# Nanobody variants against a DUF433 protein

The target was a DUF433 domain-containing protein from Cyanophyceae.

Target sequence: MSQAVVNIGSLITTSPDLQSGRPIIAGTGTSVRRIVTLYKQGDSADKIVADKPYLTLAQVHAALAYYYANQQIIDQDLEAEATEYERLASQLS

Starting nanobody, numbered sequentially: QVQLVESGGGLVQPGGSLRLSCAASGFTFSDYFMTWVRQAPGKGPEWIAVITPDGLSLRTDSTKGRFTISRDNAKNTLYLQMTSLKPEDTALYYCAKLSYGGPRFFPDYRGPGTQVTVSS

Modelled complex:
């Protein structure tokens, strides 16, 4: 009986129909951007899985690896989202 | 698929309080910004408050601190606590899921709303 080798690349997927084409953890609704946001807030991969038990450590680490491989694009997208949130804050206040 | 269902509205006297709830299903609620919007008769929609996935909130000055948005990610539920209600708060209140498609947030799904009527 052989153990299957997990293809790490298959843990992250994109589709124009999902999150406006932004990468997600395959088989879930959790985006790479969401994992990165939690990680930058100081959450460890272990804490993320504890809070989101439908995720595995392999999935969380795959999202982080995907982020570091595509860091500039993802950081720009996150900064644009934060800027839009700040715009809403000034509009609401 | 995506479903938002509001509850907790009703008829209340001026000065009263209500807590609105918005039950969410069909998406990973804890990953999305959420908002409450109200629409009074003959008026356009008015954003009341926005909340981040992690519970940081913004609200409009028009409520003067009387309304508080909150969320319970474990129960997939969004709340609006309303206090010191006034006749001008009479409106249809609905919740919406916000998506970020760059460069703007937009409401891609909303609920049917719950009516709040403030009258003696």
């Amino acid at each position: 009986m052989s153990q299957a080798v997990v293809n790490i690349g298959s843990l992250i997927t994109t589709s124009p129909d999902l999150q406006s084409g932004r990468p997600i953890i395959a088989g879930t609704g959790t985006s790479v951007r969401r994992i990165v946001t939690l990680y930058k807030q100081g959450d460890s991969a272990d804490k993320i899985v504890a809070d989101k038990p439908y995720l595995t450590l392999a999935q969380v680490h795959a999202a982080l690896a995907y982020y570091y491989a595509n860091q500039q694009i993802i950081d720009q997208d996150l900064e644009a989202e934060a800027t839009e949130y700040e715009r809403l804050a000034s509009q609401l206040s | 698929q995506v479903q938002l269902v509001e509850s907790g509205g009703g008829l209340v006297q001026p000065g009263g309080s209500l807590r609105l709830s918005c039950a969410a299903s069909g998406f990973t609620f804890s990953d999305y910004f959420m908002t409450w919007v109200r629409q009074a008769p003959g008026k356009g929609p008015e954003w009341i408050a926005v909340i981040t996935p992690d519970g940081l909130s913004l609200r409009t000055d028009s409520t003067k601190g009387r309304f508080t948005i909150s969320r319970d990610n474990a129960k997939n539920t969004l709340y609006l606590q309303m206090t010191s209600l006034k006749p001008e708060d009479t409106a249809l209140y609905y919740c919406a899921k916000l998506s970020y498609g760059g460069p703007r947030f937009f409401p891609d799904y909303r609920g049917p709303g719950t009516q709040v009527t403030v009258s003696s």

All structures and binding outcomes here are computed predictions, with no experiments behind them.

## CDR1 and CDR2

In round 1, the binder substitutions Asp31Ser, Pro53Gly and Ser57Arg were a large loss for predicted binding. In the parent, meaning the best design so far, Asp31 formed salt bridges with target Arg34 and Lys52 and a hydrogen bond to target Thr30. Pro53 rested against target Arg34, while Ser57 only grazed target Tyr85. The variant could not be placed reliably, so its contacts were unknown, but removing an acid and a rigid ring beside a basic patch may have hurt.

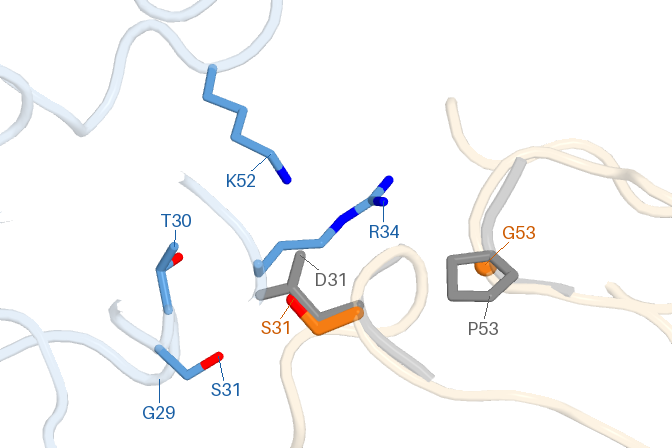
Asp31Ser and Pro53Gly laid onto the parent's pose near target Thr30, Arg34 and Lys52, with old side chains gray, new ones orange and target residues blue. The close-ups each come from a single predicted structure, whose polar contacts are dashed; the text follows the consensus of the predictions, so the two can differ.

The predicted interaction suffered with Thr52Asp in round 2. The parent's threonine lay against target Tyr85, and no dependable pose emerged for the variant. A carboxylate is costly to strip of water, which may make it a poor neighbor for that ring.

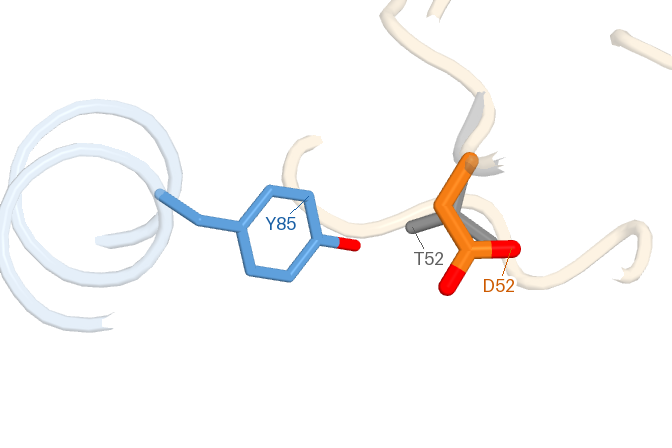
Thr52Asp laid onto the parent's pose beside target Tyr85.

Swapping in Ser30Asn in round 3 gave a weaker predicted binder. Ser30 had hydrogen-bonded to target Lys52. Asparagine can also accept such a bond, but its longer reach may not have suited the spacing; the modelled complex was too uncertain to tell.

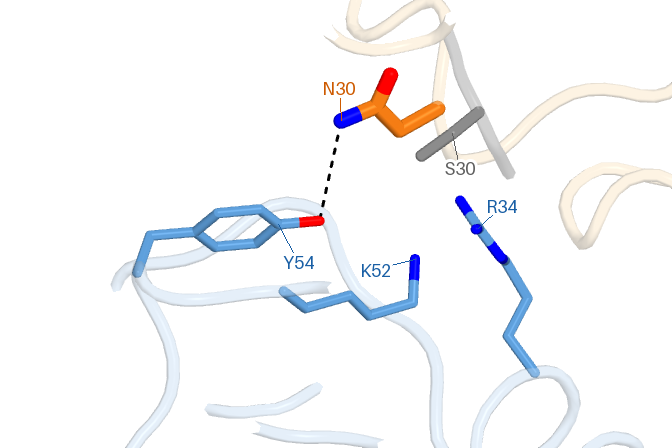
Ser30Asn with target Arg34, Lys52 and Tyr54.

## CDR3 and its neighboring loops

With Gly102Thr in place, the round 4 binder was expected to bind worse. Gly102 only brushed target Arg22, and the variant had no clear placement, so contacts explained little. Glycine may permit a loop shape that branched threonine resists.

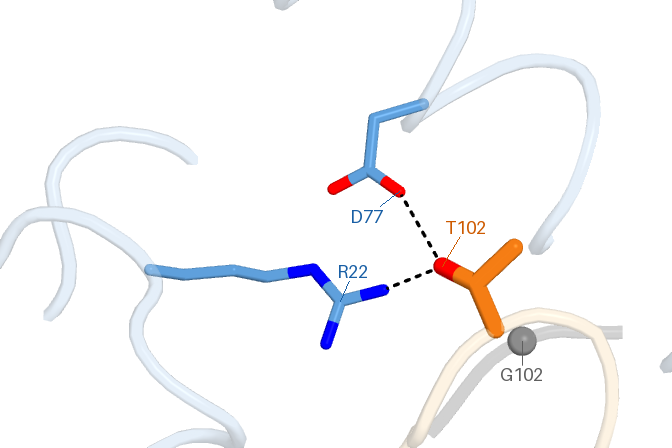
Gly102Thr with target Arg22 and Asp77.

Round 5 combined Asp31Gln, Leu56Asp and Tyr100Met, for a large loss in modelled binding. The parent's Tyr100 nestled among target Arg22, Ala80, Glu81 and Glu84. It hydrogen-bonded to the target backbone at Ala80 and Glu81, and its own backbone bonded to target Arg22. The variant, whose pose was unresolved, gave up that ring along with Asp31's charge and put an acid near target Tyr85. Any of these could have contributed.

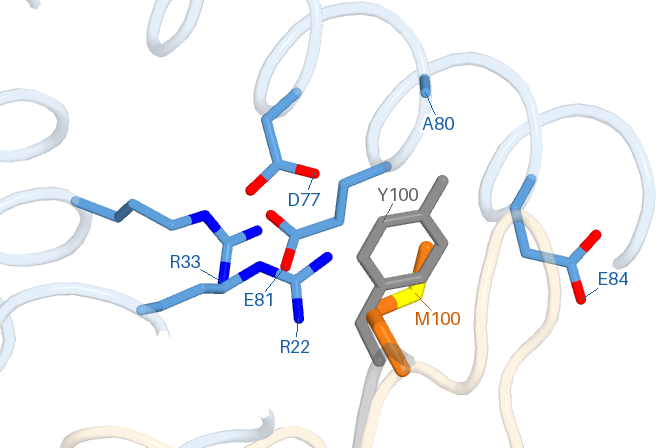
Tyr100Met laid onto the parent's pose among target Arg22, Ala80, Glu81 and Glu84.

Round 6 tested Tyr100Met alone, and the predicted interaction suffered, though less severely. No firm pose was found, but flexible methionine probably replaced the broad aromatic face poorly. The milder decline suggested that Asp31Gln, Leu56Asp or both had added to the previous loss.

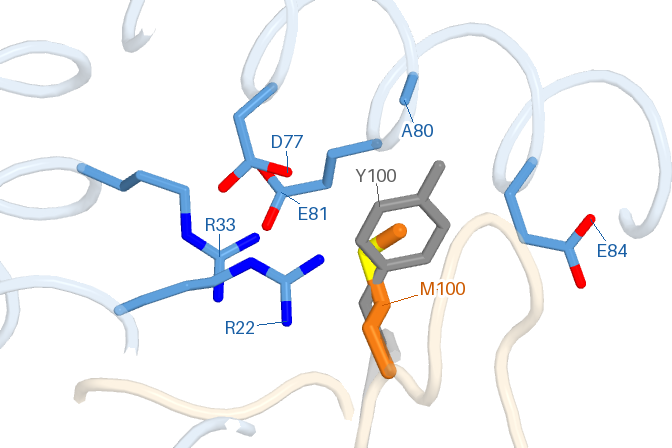
Tyr100Met with target Arg22, Ala80, Glu81 and Glu84.

Introducing Leu56Phe in round 7 left the nanobody a weaker binder in the prediction. Leu56 had scarcely reached target Tyr85, and the phenylalanine variant could not be positioned with confidence. The contacts did not explain this result.

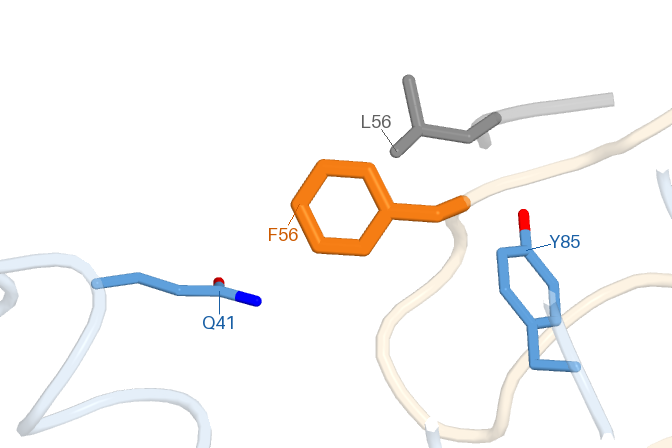
Leu56Phe with target Gln41 and Tyr85.

With Tyr100Gly, the round 8 binder was predicted to bind far worse. Its placement was uncertain, but glycine has no side chain to lay against target Ala80, Glu81 and Glu84. The order of tyrosine, then methionine, then glycine suggested that filling this space mattered.

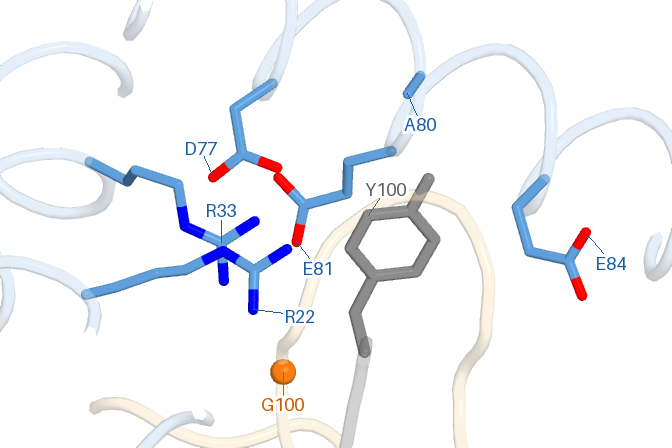
Tyr100Gly with target Arg22, Ala80, Glu81 and Glu84.

## Across the basic patch and the Tyr85 helix

Asp31Asn, Leu58Phe and Arg104Ser together were a large loss for computed binding in round 9. In the parent, Leu58 sat against target Tyr85 and Ala89, while Arg104 formed a salt bridge with target Glu84 despite the like charge of target Arg87 nearby. The substitutions removed charged partners in separate loops, but without a trustworthy pose or a separate test of each, the cost could not be divided among them.

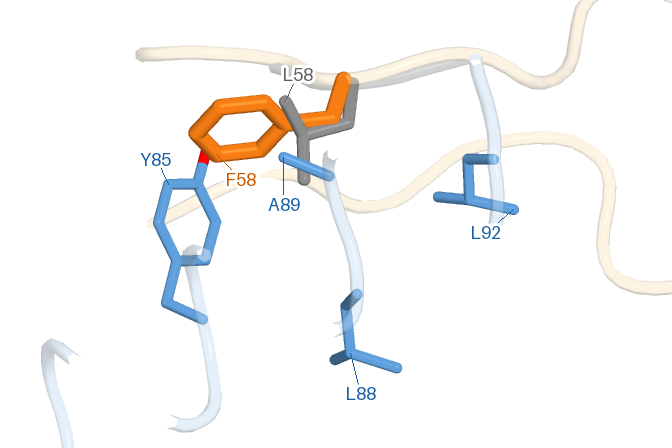
Leu58Phe laid onto the parent's pose near target Tyr85, Leu88, Ala89 and Leu92.

In round 10, with Thr52Phe, Leu58His and Tyr100Leu, the modelled interaction suffered badly. The original residues all lay along the target helix carrying Glu81, Tyr85 and Ala89. Reshaping them together may have spoiled the fit, although no reliable structure showed how.

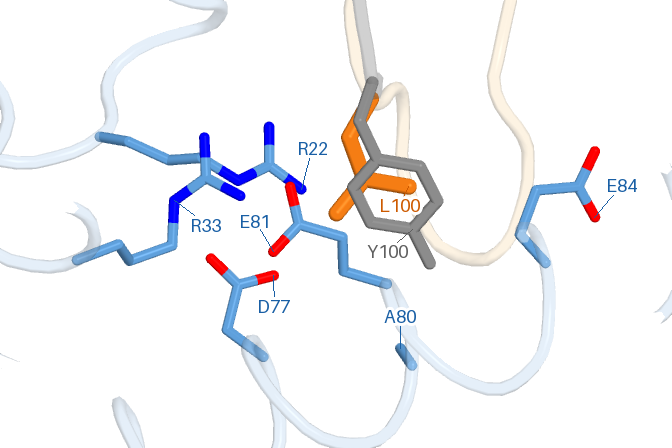
Tyr100Leu with target Arg22, Ala80, Glu81 and Glu84.

Swapping in Thr28Arg in round 11 produced a weaker predicted binder. Thr28 had made only glancing contact with target Gly29, Thr30 and Tyr54. The new pose was unsettled, but extra positive charge may have been unwelcome on a loop facing target Arg34 and Lys52.

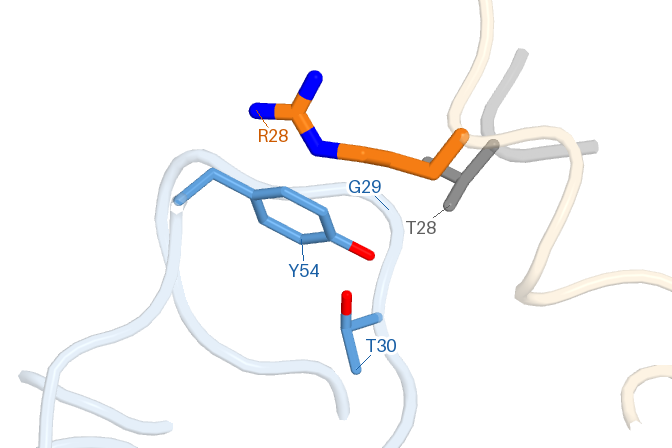
Thr28Arg with target Gly29, Thr30 and Tyr54.

With only Asp31Asn in place, the round 12 binder was expected to bind far worse. Asparagine keeps roughly the shape of aspartate but cannot form its salt bridges with target Arg34 and Lys52. Even without a clear pose, this pointed to a need for the carboxylate. It also showed that this substitution alone could have accounted for round 9.

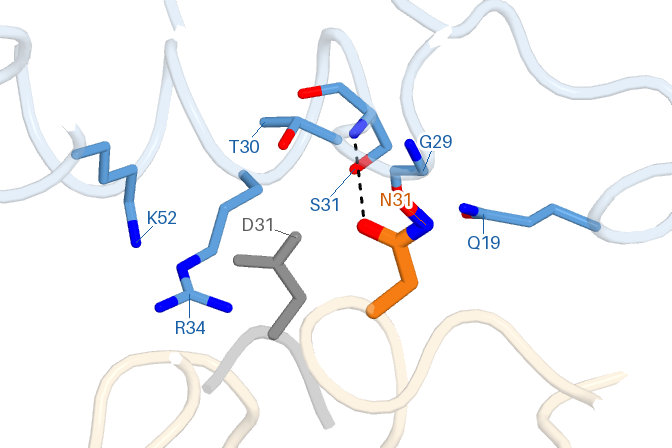
Asp31Asn with target Gln19, Thr30, Ser31, Arg34 and Lys52.

Round 13 joined Asp31Asn to Asp54Glu and Phe105Gly, a large loss for predicted binding. The parent's Asp54 formed a salt bridge with target Arg34 and a hydrogen bond to target Gln41, and Phe105 covered target Glu81, Glu84, Tyr85 and Leu88. The variant found no convincing placement. Because Asp31Asn was so damaging alone, the round said little about lengthening the acid or deleting the ring.

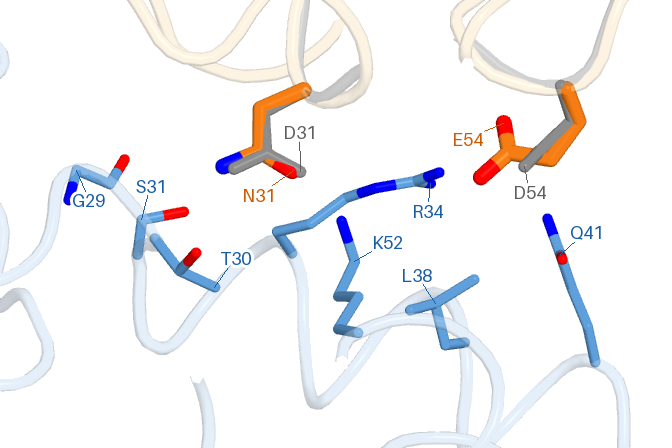
Asp54Glu and Asp31Asn laid onto the parent's pose near target Arg34, Gln41 and Lys52.

## CDR2 and CDR3 along the helix

The predicted interaction benefited from Leu58Lys in round 14, and this variant replaced the starting design as the parent. Leucine had packed against target Tyr85 and Ala89, whereas lysine only skimmed target Tyr85 and Glu86. Binder Phe105 also lost its backbone hydrogen bond to target Glu84 and its contact with target Leu88. These changes did not explain the gain, though a positive charge near target Glu86 may have helped.

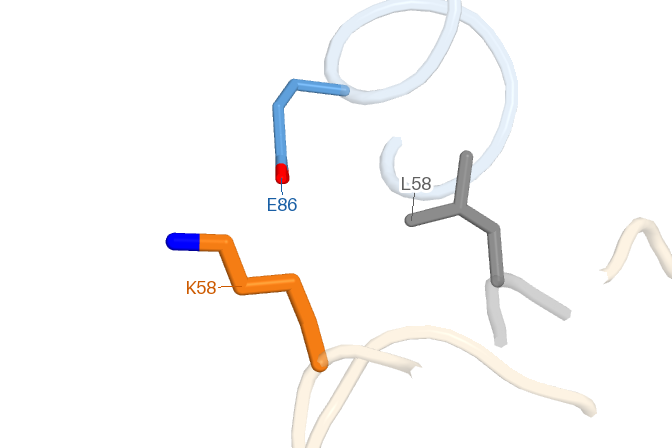
Leu58Lys beside target Glu86, with the earlier binder laid onto the variant's pose.

Adding Pro103His to that parent in round 15 gave a much weaker predicted binder. Pro103 had hardly touched target Glu84, and the variant's pose was undetermined. Proline restricts the backbone, so its role may have been to position the neighboring Arg104 and Phe105.

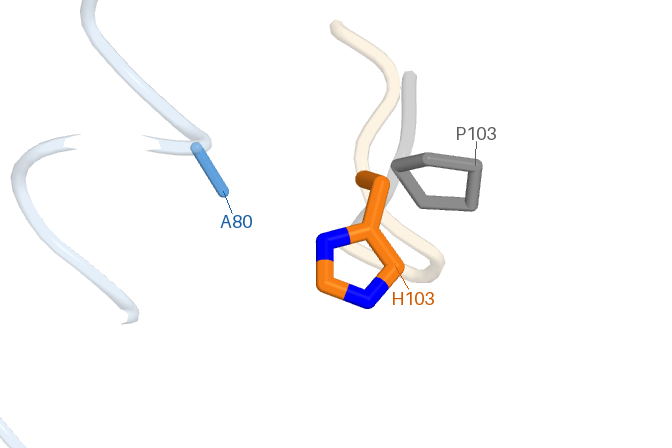
Pro103His with target Ala80.

With Thr52Arg, Tyr100Phe and Gly101Arg in place, the round 16 binder was predicted to bind far better, and it became the parent. Arg52 lay against target Tyr85, as threonine had. Phe100 kept the backbone hydrogen bond to target Arg22 and the packing against target Ala80, Glu81 and Glu84, but no longer packed against that arginine or bonded to the backbone of target Glu81. Gly101 had lightly touched target Ser20 and Arg22, while Arg101 just reached the serine.

Elsewhere, binder Thr28 gained packing and a hydrogen bond to the backbone of target Gly29. Asp31 gained a hydrogen bond to target Gln19 while losing its salt bridge with target Lys52. Tyr32 lost its bond to target Gln19, and Val50 lost contact with target Leu92. The added arginines may have complemented the acidic helix, but no single substitution could be credited.

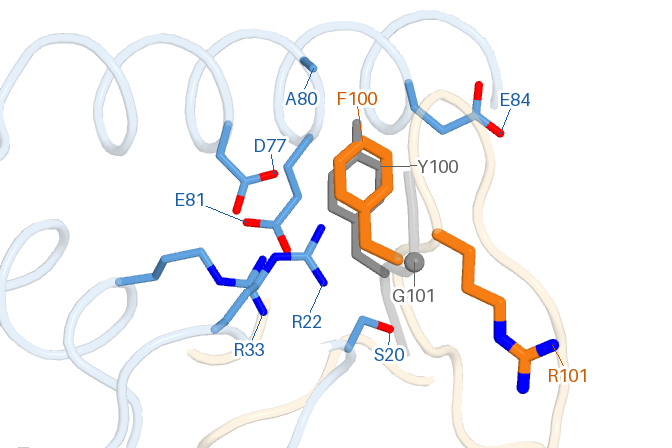
Tyr100Phe and Gly101Arg with target Ser20, Arg22, Ala80, Glu81 and Glu84.

## Aromatic side chains and their surroundings

Tyr32Gln, in round 17, was a large loss for modelled binding. Tyr32 had only marginal contact with target Gln19 in this parent, and glutamine made no lasting contact with the target. Next door, Asp31 lost its hydrogen bonds to target Gln19 and Ser31 and its packing against that serine. The ring may therefore have helped hold CDR1 in position.

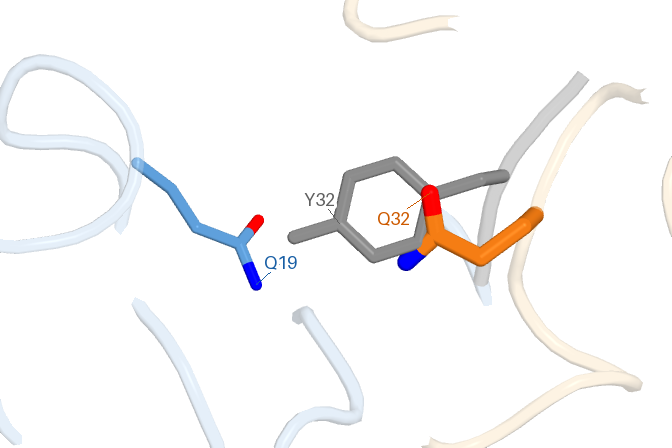
Tyr32Gln with target Gln19.

Round 18 brought Arg52Thr, Lys58Ala and Phe100Gly, and the predicted interaction suffered heavily. In the current parent, Lys58 formed a salt bridge with target Glu86 and a backbone hydrogen bond to target Tyr85; alanine simply rested on target Tyr85 and Ala89. Thr52 still met target Tyr85. Gly100 kept the backbone bond to target Arg22 but lost the ring's packing.

The binder also shifted. Its Phe33, Val50 and Leu56 picked up contacts along the helix, while Ser30 lost its bond to target Lys52 and Asp31 stopped packing against target Thr30 and Ser31. The new contacts apparently did not make up for those lost.

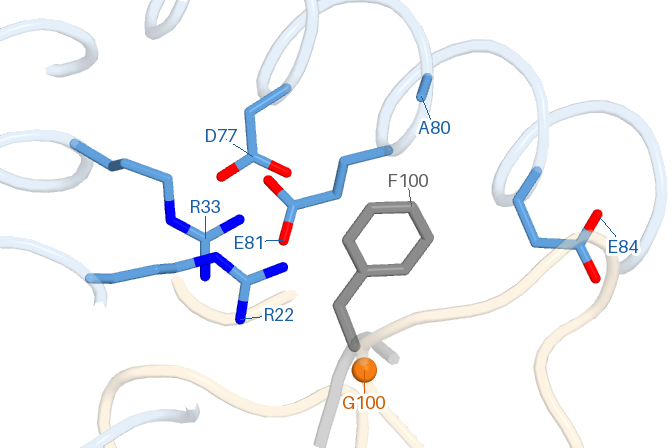
Phe100Gly with target Arg22, Ala80, Glu81 and Glu84.

Swapping in Arg52Thr, Ser57Thr and Phe105Arg in round 19 yielded a much weaker predicted binder. Arg52 had leaned on target Tyr85, which Ser57 scarcely reached, and Phe105 had spanned target Glu81, Glu84, Tyr85 and Leu88. Arginine may have been a poor substitute for that ring despite the nearby acids, but the pose was unreliable and its effect was not isolated.

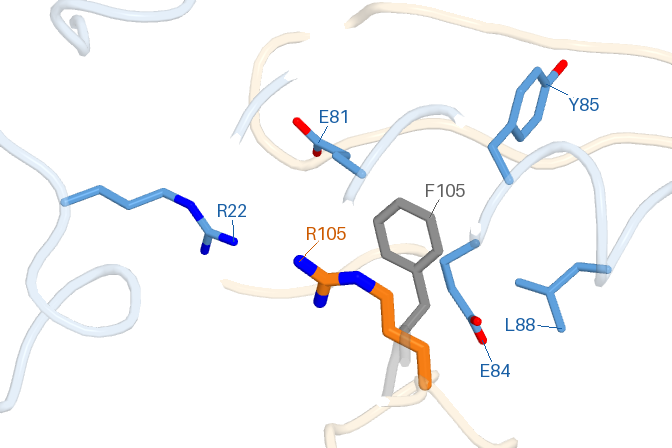
Phe105Arg with target Glu81, Glu84, Tyr85 and Leu88.

## The whole interface

The round 16 variant ranked highest, with predicted binding far better than that of the starting design. It carried Thr52Arg, Leu58Lys, Tyr100Phe and Gly101Arg, and its interface was modelled with confidence.

Final sequence: QVQLVESGGGLVQPGGSLRLSCAASGFTFSDYFMTWVRQAPGKGPEWIAVIRPDGLSKRTDSTKGRFTISRDNAKNTLYLQMTSLKPEDTALYYCAKLSFRGPRFFPDYRGPGTQVTVSS

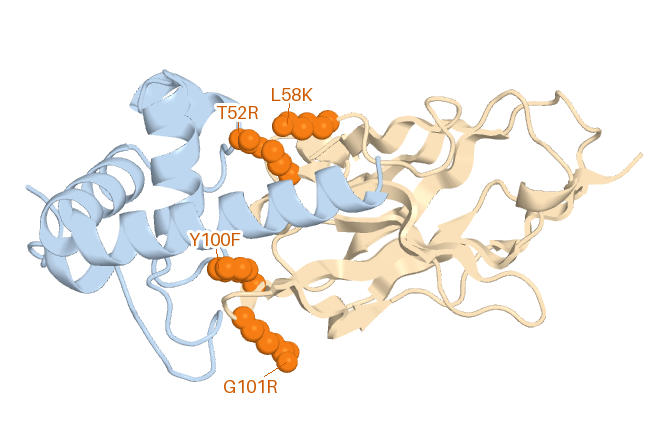
The final complex, with the target pale blue, the binder pale orange and side chains that differ from the start as orange spheres.

Around target Gln19, Ser31, Arg34 and Lys52, the predictions favored aspartate at binder position 31, where even asparagine was very costly. In the final model it made hydrogen bonds and packing contacts rather than salt bridges. Nearby, the small Ser30 bonded to target Lys52, Pro53 rested on target Arg34, and Asp54 bonded to target Gln41.

Along the target helix from Ala80 to Leu92, the predictions favored aromatic packing flanked by positive charge. Binder position 100 did best with a ring, and the tyrosine hydroxyl appeared dispensable. Binder Phe33, Trp47, Val50 and Phe105 covered more of the helix, while Lys58 and Arg104 paired with target Glu86 and Glu84, respectively. Lys58 was favored on its own, but Arg52 and Arg101 were supported only in combination with Phe100.

The predictions disfavored neutralizing Asp31, stripping the ring from position 100, or placing an acid at 52, arginine at 28, asparagine at 30 or phenylalanine at 56. They also favored keeping binder Tyr32, Gly102 and Pro103, which touched the target very little but may shape the loops that carry the interface.